Designing a minibinder against dihydrofolate reductase

This site on dihydrofolate reductase from Araneoidea mixes oily side chains with lysines, arginines and exposed loop backbone. A binder has to cover the nonpolar surface while leaving the polar groups either a partner or access to water.

Target sequence: MQNSKMALHIIAAACENMGIGQKGQLPWRLKTEMAFFKEKTLTTQCEGKQNAVIMGRKTWFSMPEKYRPLPGRINIVLTTTQLDLKGPDYVTDSFEKAVEWLQSPSMKDKVDKIFVIGGEAVYKIAMDSDYHQIIYLTRIHKNFECDSFFPHVDPEKYSLTEPKDVPEGIQEENGIKYNYEVYIKNQKEE

Starting binder, 64 residues in three helices: MSELEREIKRKRGERFAEELAEDFRKVEGSSSYWRRLMVIEVYGDVADDEEIDFAIDKLDELLR

A model of the two together, with the target as the first chain:
Amino acid sequence: MQNSKMALHIIAAACENMGIGQKGQLPWRLKTEMAFFKEKTLTTQCEGKQNAVIMGRKTWFSMPEKYRPLPGRINIVLTTTQLDLKGPDYVTDSFEKAVEWLQSPSMKDKVDKIFVIGGEAVYKIAMDSDYHQIIYLTRIHKNFECDSFFPHVDPEKYSLTEPKDVPEGIQEENGIKYNYEVYIKNQKEE
Amino acid sequence: MSELEREIKRKRGERFAEELAEDFRKVEGSSSYWRRLMVIEVYGDVADDEEIDFAIDKLDELLR
């Protein structure tokens, strides 16, 4: 029936072809958008709690060891290899086990929001799940060559909402326009 | 005075970038997004917007 009281907060920035990254250099430099990521994933509603961030192995290893885990957040890595990986707060090959661990007696009073921060495979797993979902998708108004992509946000499954708790309207930085979108996964008759 | 303040900010940003670049040289296939995000994540708590720009500029140069 209901899987969890917690909603998944899926956060990403994508260019016009839905690209989220590429090997090598991305040409955009959007400090305000990156500060949005930091602030959104760090900000809690409950004093004394932290948000969790769920990421794939590739994303984890994109950070230098010195700066892993992301500070002030509970770091969970999804991977089918290196299940004994050191550094994360939790490592698993199952998205459902990650959520169950966050809801366990040892963790439920420590965790506020659950964020999903990528990469491509982890976004797809989260979006295919039956959990409540809120997607914070920054739309960058330019095409860049990318080798990884954010999953299609199916308008039959997700509704674009009023941009609550995000800046409204078109933003511009370094000659690149972008805007913040918030989607909520539609609730079917349940 | 303003010029001196700006030069101080530049030197601090570039020093941070030099340390971060060394850390990123150990990362196989690092992306420019994560390089720049780490400046925001780590340096952004103690630096203003101009210092962050200096750090990102230097980091991009060092890891070009």

All structures and binding effects here are computed, so experiments might tell a different story. Every edit is to the binder, and each candidate is built on and compared with the best design so far.

What does D45Y do in the loop after helix 2?

Prediction: The modelled interface deteriorates sharply. Binder Asp45 forms a salt bridge with target Lys38, and tyrosine replaces that charge with a bulky ring. Either change could be responsible, but the candidate has no reliably placed complex to inspect.

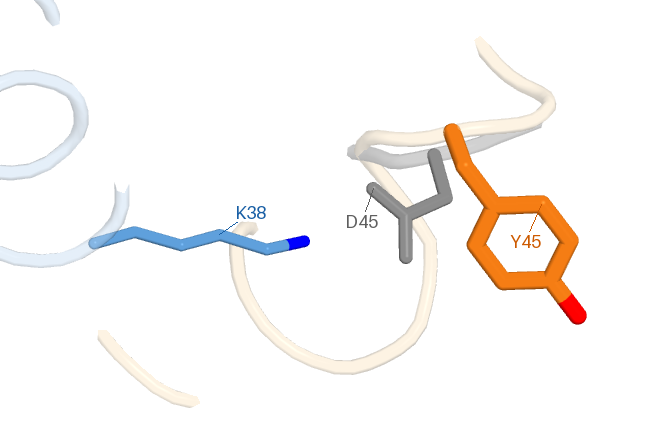
D45Y beside target Lys38, with the old side chain gray, the new one orange and target residues blue. The close-ups each come from a single predicted structure, whose polar contacts are dashed; only those that persist from model to model count as bonds in the text.

How does I40Y fare in helix 2?

Prediction: Predicted affinity is lower. Binder Ile40 rests against target Lys31, Met34 and Ala35, and its backbone hydrogen-bonds to Lys38. Tyrosine loses both lysines, and binder Asp49 and Ile56 also let go of target Lys31, suggesting that the ring disturbs its neighbours.

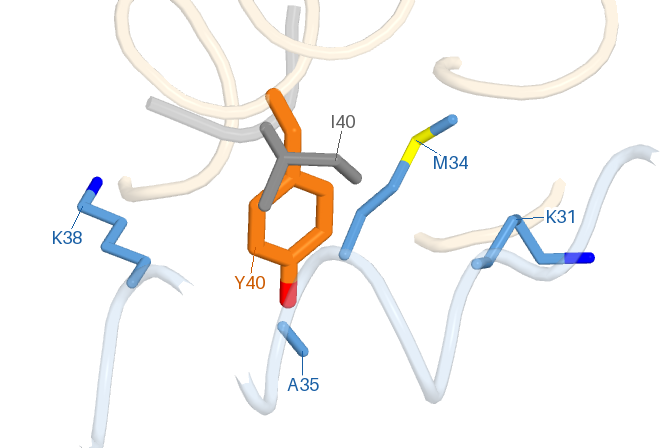
I40Y with target Lys31, Met34, Ala35 and Lys38.

What follows from shortening two acidic residues with E41D+D45G?

Prediction: The pair is predicted to destabilize the complex. Glu41 in binder helix 2 reaches target Lys38, Leu70 and Arg73. Aspartate pairs with Lys38 instead of Arg73, while glycine removes the loop's salt bridge to Lys38. Lost reach and lost charge may both matter.

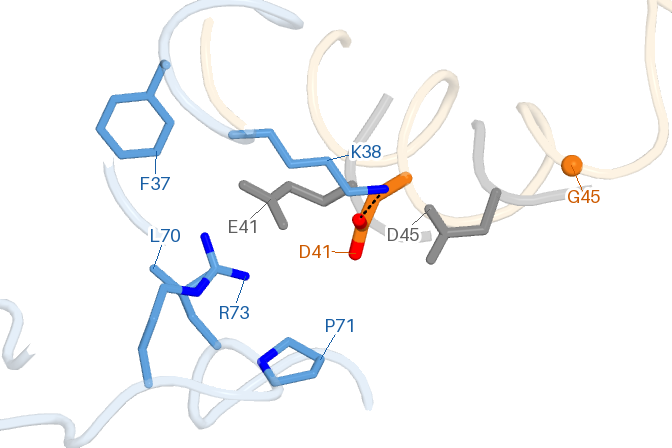
E41D+D45G with target Phe37, Lys38, Leu70, Pro71 and Arg73.

What about V27L, in the loop before helix 2?

Prediction: The modelled interface improves. Valine touches target Ser62 and Pro64, whereas leucine meets Met63 and Pro64. Its extra carbon plausibly reaches more nonpolar surface, although binder Asp23 loses its salt bridge to target Lys66. V27L is carried forward.

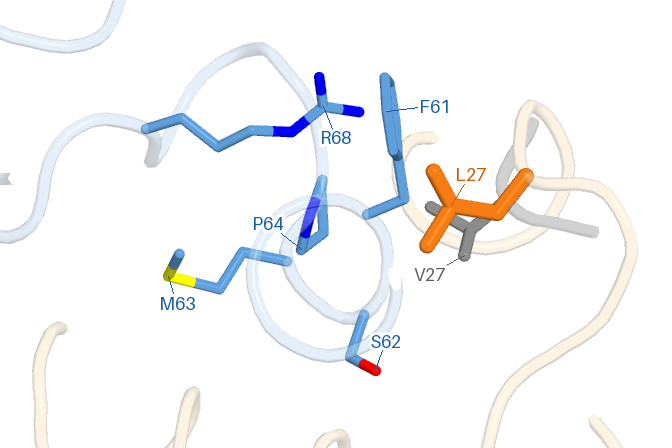
V27L with target Phe61, Ser62, Met63, Pro64 and Arg68.

How does the design respond to F24N in helix 1?

Prediction: Predicted affinity drops. Binder Phe24 lies against target Pro64, but asparagine finds no lasting partner. The binder shifts, and its Asp23 leaves target Pro64 and Tyr67. Packing between the aromatic ring and proline probably helps position this helix.

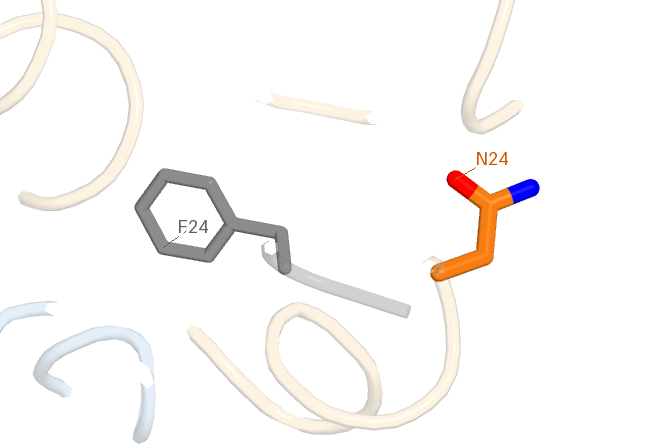
F24N, with the old binder laid onto the new pose.

What happens with larger aromatics in helices 2 and 3, Y33W+I56F?

Prediction: The modelled interface deteriorates. Binder Tyr33 touches target Met34, and tryptophan adds Leu26 and Phe37. Phenylalanine keeps isoleucine's partners, target Arg29 and Lys31, but nearby binder Asp53 loses its salt bridge to Arg29. Crowding there is possible, though the edits are not separated.

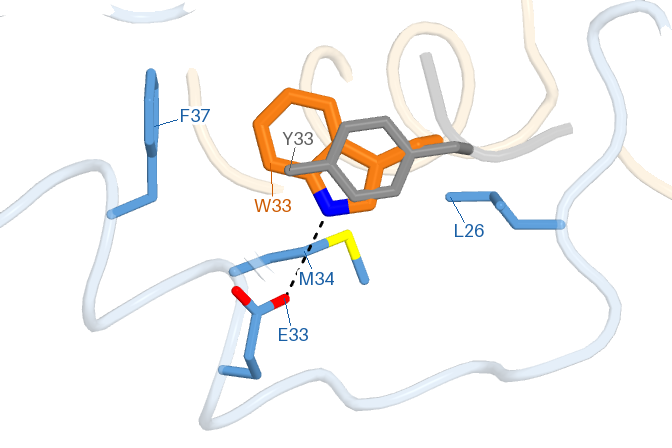
Y33W with target Leu26, Glu33, Met34 and Phe37.

And Y33W+L37Y, both in helix 2?

Prediction: Predicted affinity is higher. Tryptophan again extends from target Met34 to Leu26 and Phe37, now also hydrogen-bonding to Glu33. Tyrosine retains leucine's contacts with target Met34 and Phe37, adds Lys38 and hydrogen-bonds to Arg73. Rings bearing polar groups seem to suit this mixed surface. Neither edit is tested alone, and both are carried forward.

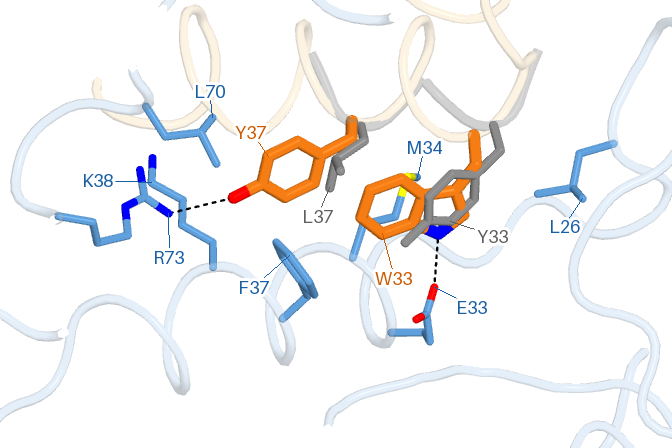
Y33W+L37Y with target Leu26, Glu33, Met34, Phe37, Lys38 and Arg73.

What comes of D23V+D57Y, in helices 1 and 3?

Prediction: These edits are predicted to destabilize the complex. Valine keeps aspartate's contact with target Pro64. Tyrosine only grazes target Arg29, which loses its salt bridges to binder Asp57 and Asp53, a likely source of the cost.

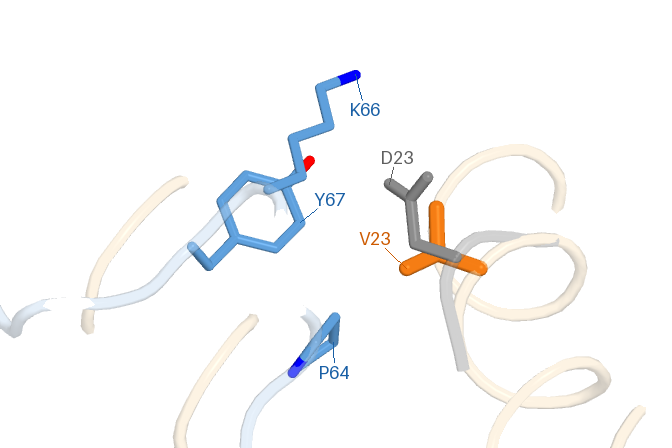
D23V with target Pro64, Lys66 and Tyr67.

How does R25K+G29S fare, in helix 1 and the following loop?

Prediction: Predicted affinity is about the same. Neither arginine nor lysine at binder position 25 engages the target steadily, and serine, like glycine, merely brushes target Phe61 and Ser62. The edits are not kept.

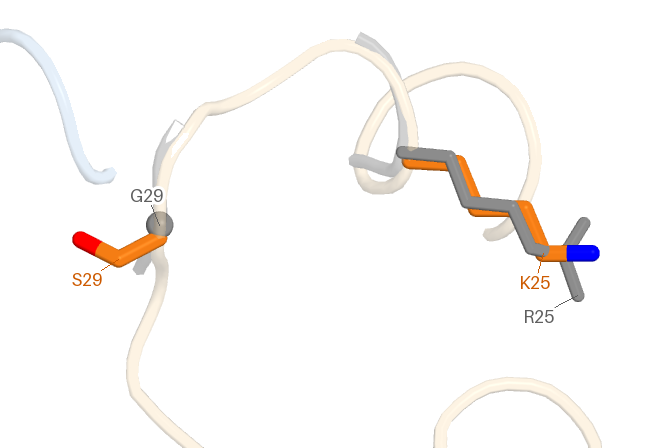
R25K+G29S on the binder.

What does L27I+G29S do within that loop?

Prediction: The modelled interface holds about level. Isoleucine keeps target Ser62 and Pro64 but loses Met63, while the new serine stays peripheral. The Met63 contact may therefore be only part of leucine's advantage over valine. The best design so far stands.

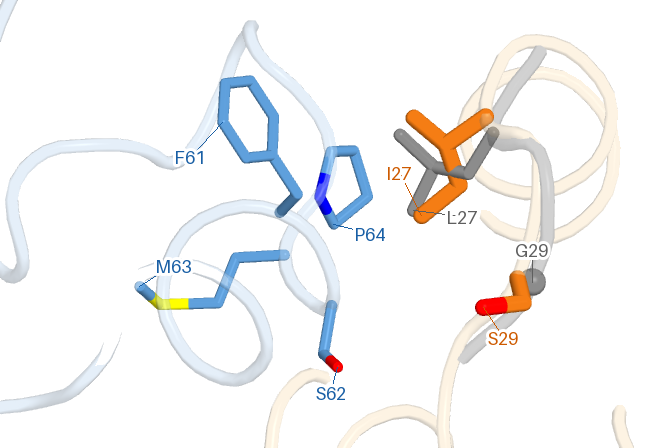
L27I+G29S with target Phe61, Ser62, Met63 and Pro64.

What about S2D, at the start of helix 1?

Prediction: Predicted affinity is essentially unchanged, and the edit is left behind. Neither residue has a steady target partner. A salt bridge appears between binder Asp23 and target Lys66 without evident benefit.

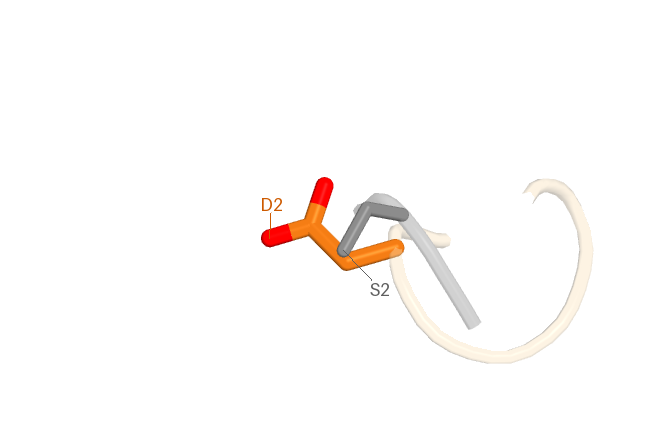
S2D on the binder.

What is the effect of M38F+R64N, in helix 2 and at the binder's end?

Prediction: The modelled interface deteriorates. Phenylalanine keeps methionine's partners, target Met63 and Tyr67, and adds Pro64 and Leu70. Asparagine loses only arginine's faint touch on target Gln25. These contacts do not explain the result.

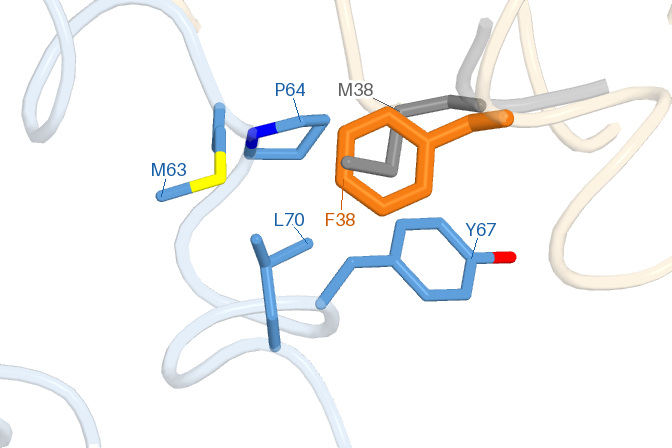
M38F with target Met63, Pro64, Tyr67 and Leu70.

How does D60Q play out in helix 3?

Prediction: It is predicted to destabilize the complex. The backbone of binder Asp60 hydrogen-bonds to target Gln25. Glutamine bonds instead to the backbone of target Leu26, while binder Ser32 and Arg36 lose their bonds there. It may be competing with its own neighbours.

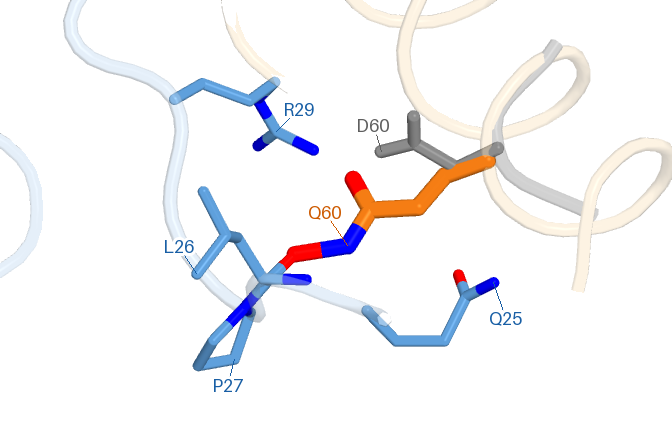
D60Q with target Gln25, Leu26, Pro27 and Arg29.

What happens with L27K+S32H, in the first loop and helix 2?

Prediction: Predicted affinity is lower. Lysine trades leucine's packing against target Met63 and Pro64 for bonds to the backbone of Phe61 and Ser62, and brings positive charge near Arg68. Histidine moves serine's hydrogen bond from target Leu26 to Gly24. Lost packing and repulsion are plausible causes, but either edit could contribute.

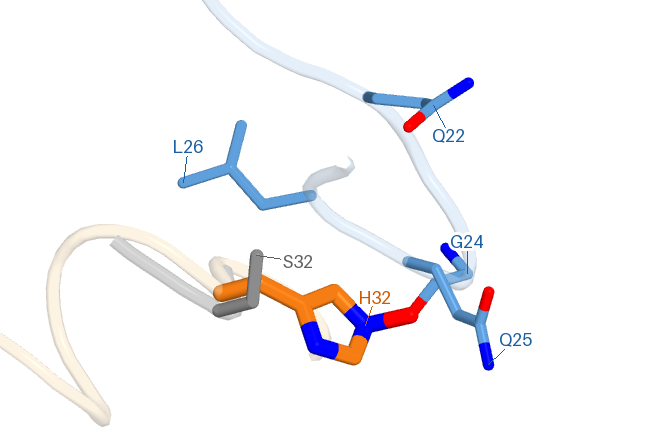
S32H with target Gln22, Gly24, Gln25 and Leu26.

Where does R36Q+I56M, in helices 2 and 3, leave the design?

Prediction: Predicted affinity stays about level, and the pair is not adopted. Glutamine still touches target Met34 but gives up Arg29 and arginine's bonds to the backbone of Leu26 and Trp28. Methionine preserves isoleucine's packing against target Arg29 and Lys31. Binder Trp33 and Tyr37 also lose their hydrogen bonds, so the contacts leave this tolerance unexplained.

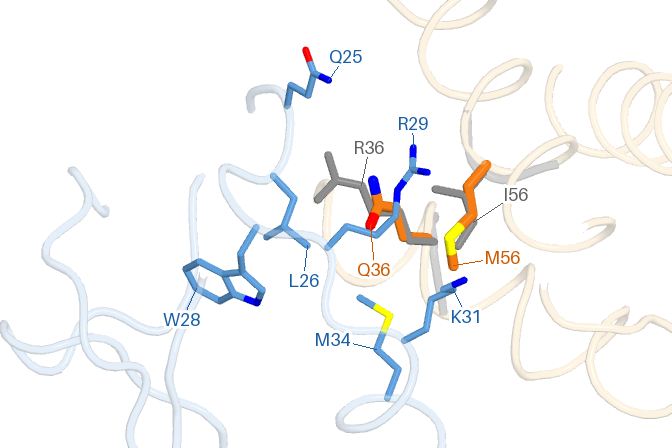
R36Q+I56M with target Leu26, Trp28, Arg29, Lys31 and Met34.

What does S32D+W33F do early in helix 2?

Prediction: The modelled interface deteriorates. Aspartate keeps serine's contacts and adds a backbone bond to target Gly24. Phenylalanine covers target Leu26, Met34 and Phe37 as tryptophan does, but cannot hydrogen-bond to Glu33. The smaller, wholly nonpolar ring or the new charge could be responsible.

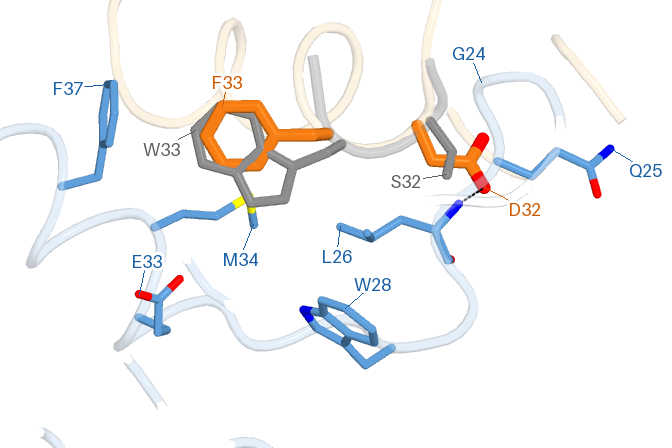
S32D+W33F with target Gly24, Gln25, Leu26, Glu33, Met34 and Phe37.

And R36A+E41G, in the same helix?

Prediction: Predicted affinity is far lower, and no dependable binding arrangement emerges. The edits remove binder Arg36's bonds to the target backbone and binder Glu41's salt bridge to target Arg73. Glycine may also loosen the helix. The earlier tolerance of glutamine at 36 points toward position 41, without isolating it.

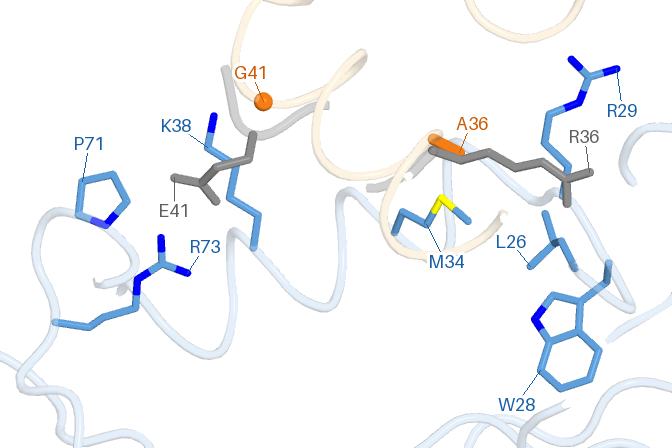
R36A+E41G with target Leu26, Trp28, Arg29, Lys38 and Arg73.

How does V39L fare, also in helix 2?

Prediction: The edit is predicted to destabilize the complex. Neither side chain holds a target contact, and binder Asp23 regains target Tyr67, so the contacts offer no explanation. Packing within the binder might be affected.

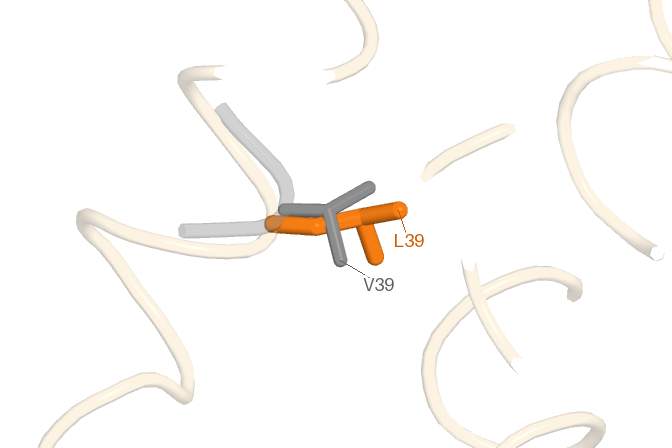
V39L on the binder.

The best design overall carries V27L+Y33W+L37Y, and its predicted affinity is far higher than that of the start, with a confidently modelled interface.

Final sequence: MSELEREIKRKRGERFAEELAEDFRKLEGSSSWWRRYMVIEVYGDVADDEEIDFAIDKLDELLR

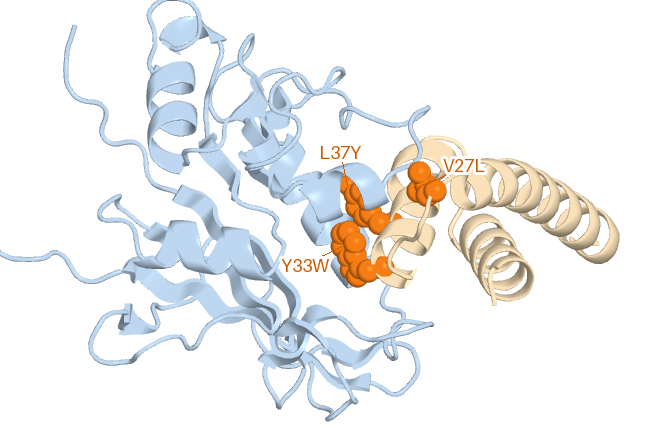
The final complex, with the target pale blue, the binder pale orange and the side chains changed by V27L+Y33W+L37Y as orange spheres.

The predictions favor an interface centred on binder helix 2. Trp33 and Tyr37 together cover target Met34 and Phe37 while offering hydrogen bonds, and binder Trp34 and Met38 lie against target Met63. Around target Pro64, the preference is for nonpolar binder residues: phenylalanine at 24 and leucine or isoleucine at 27.

Around this core, the predictions favor keeping binder acids opposite target bases: Glu41 with Arg73, Asp45 with Lys38, and Asp49, Asp53 and Asp57 along Lys31 and Arg29. Binder Ser32, Arg36 and Asp60 supply polar contacts to the target loop around Leu26, with some latitude at 36.

The predicted changes to avoid are removing or shortening those acids, tyrosine at 40, asparagine at 24, leucine at 39 and glutamine at 60. Lysine at 27 and phenylalanine at 38 or 56 also look unfavorable, though each appears only alongside another edit.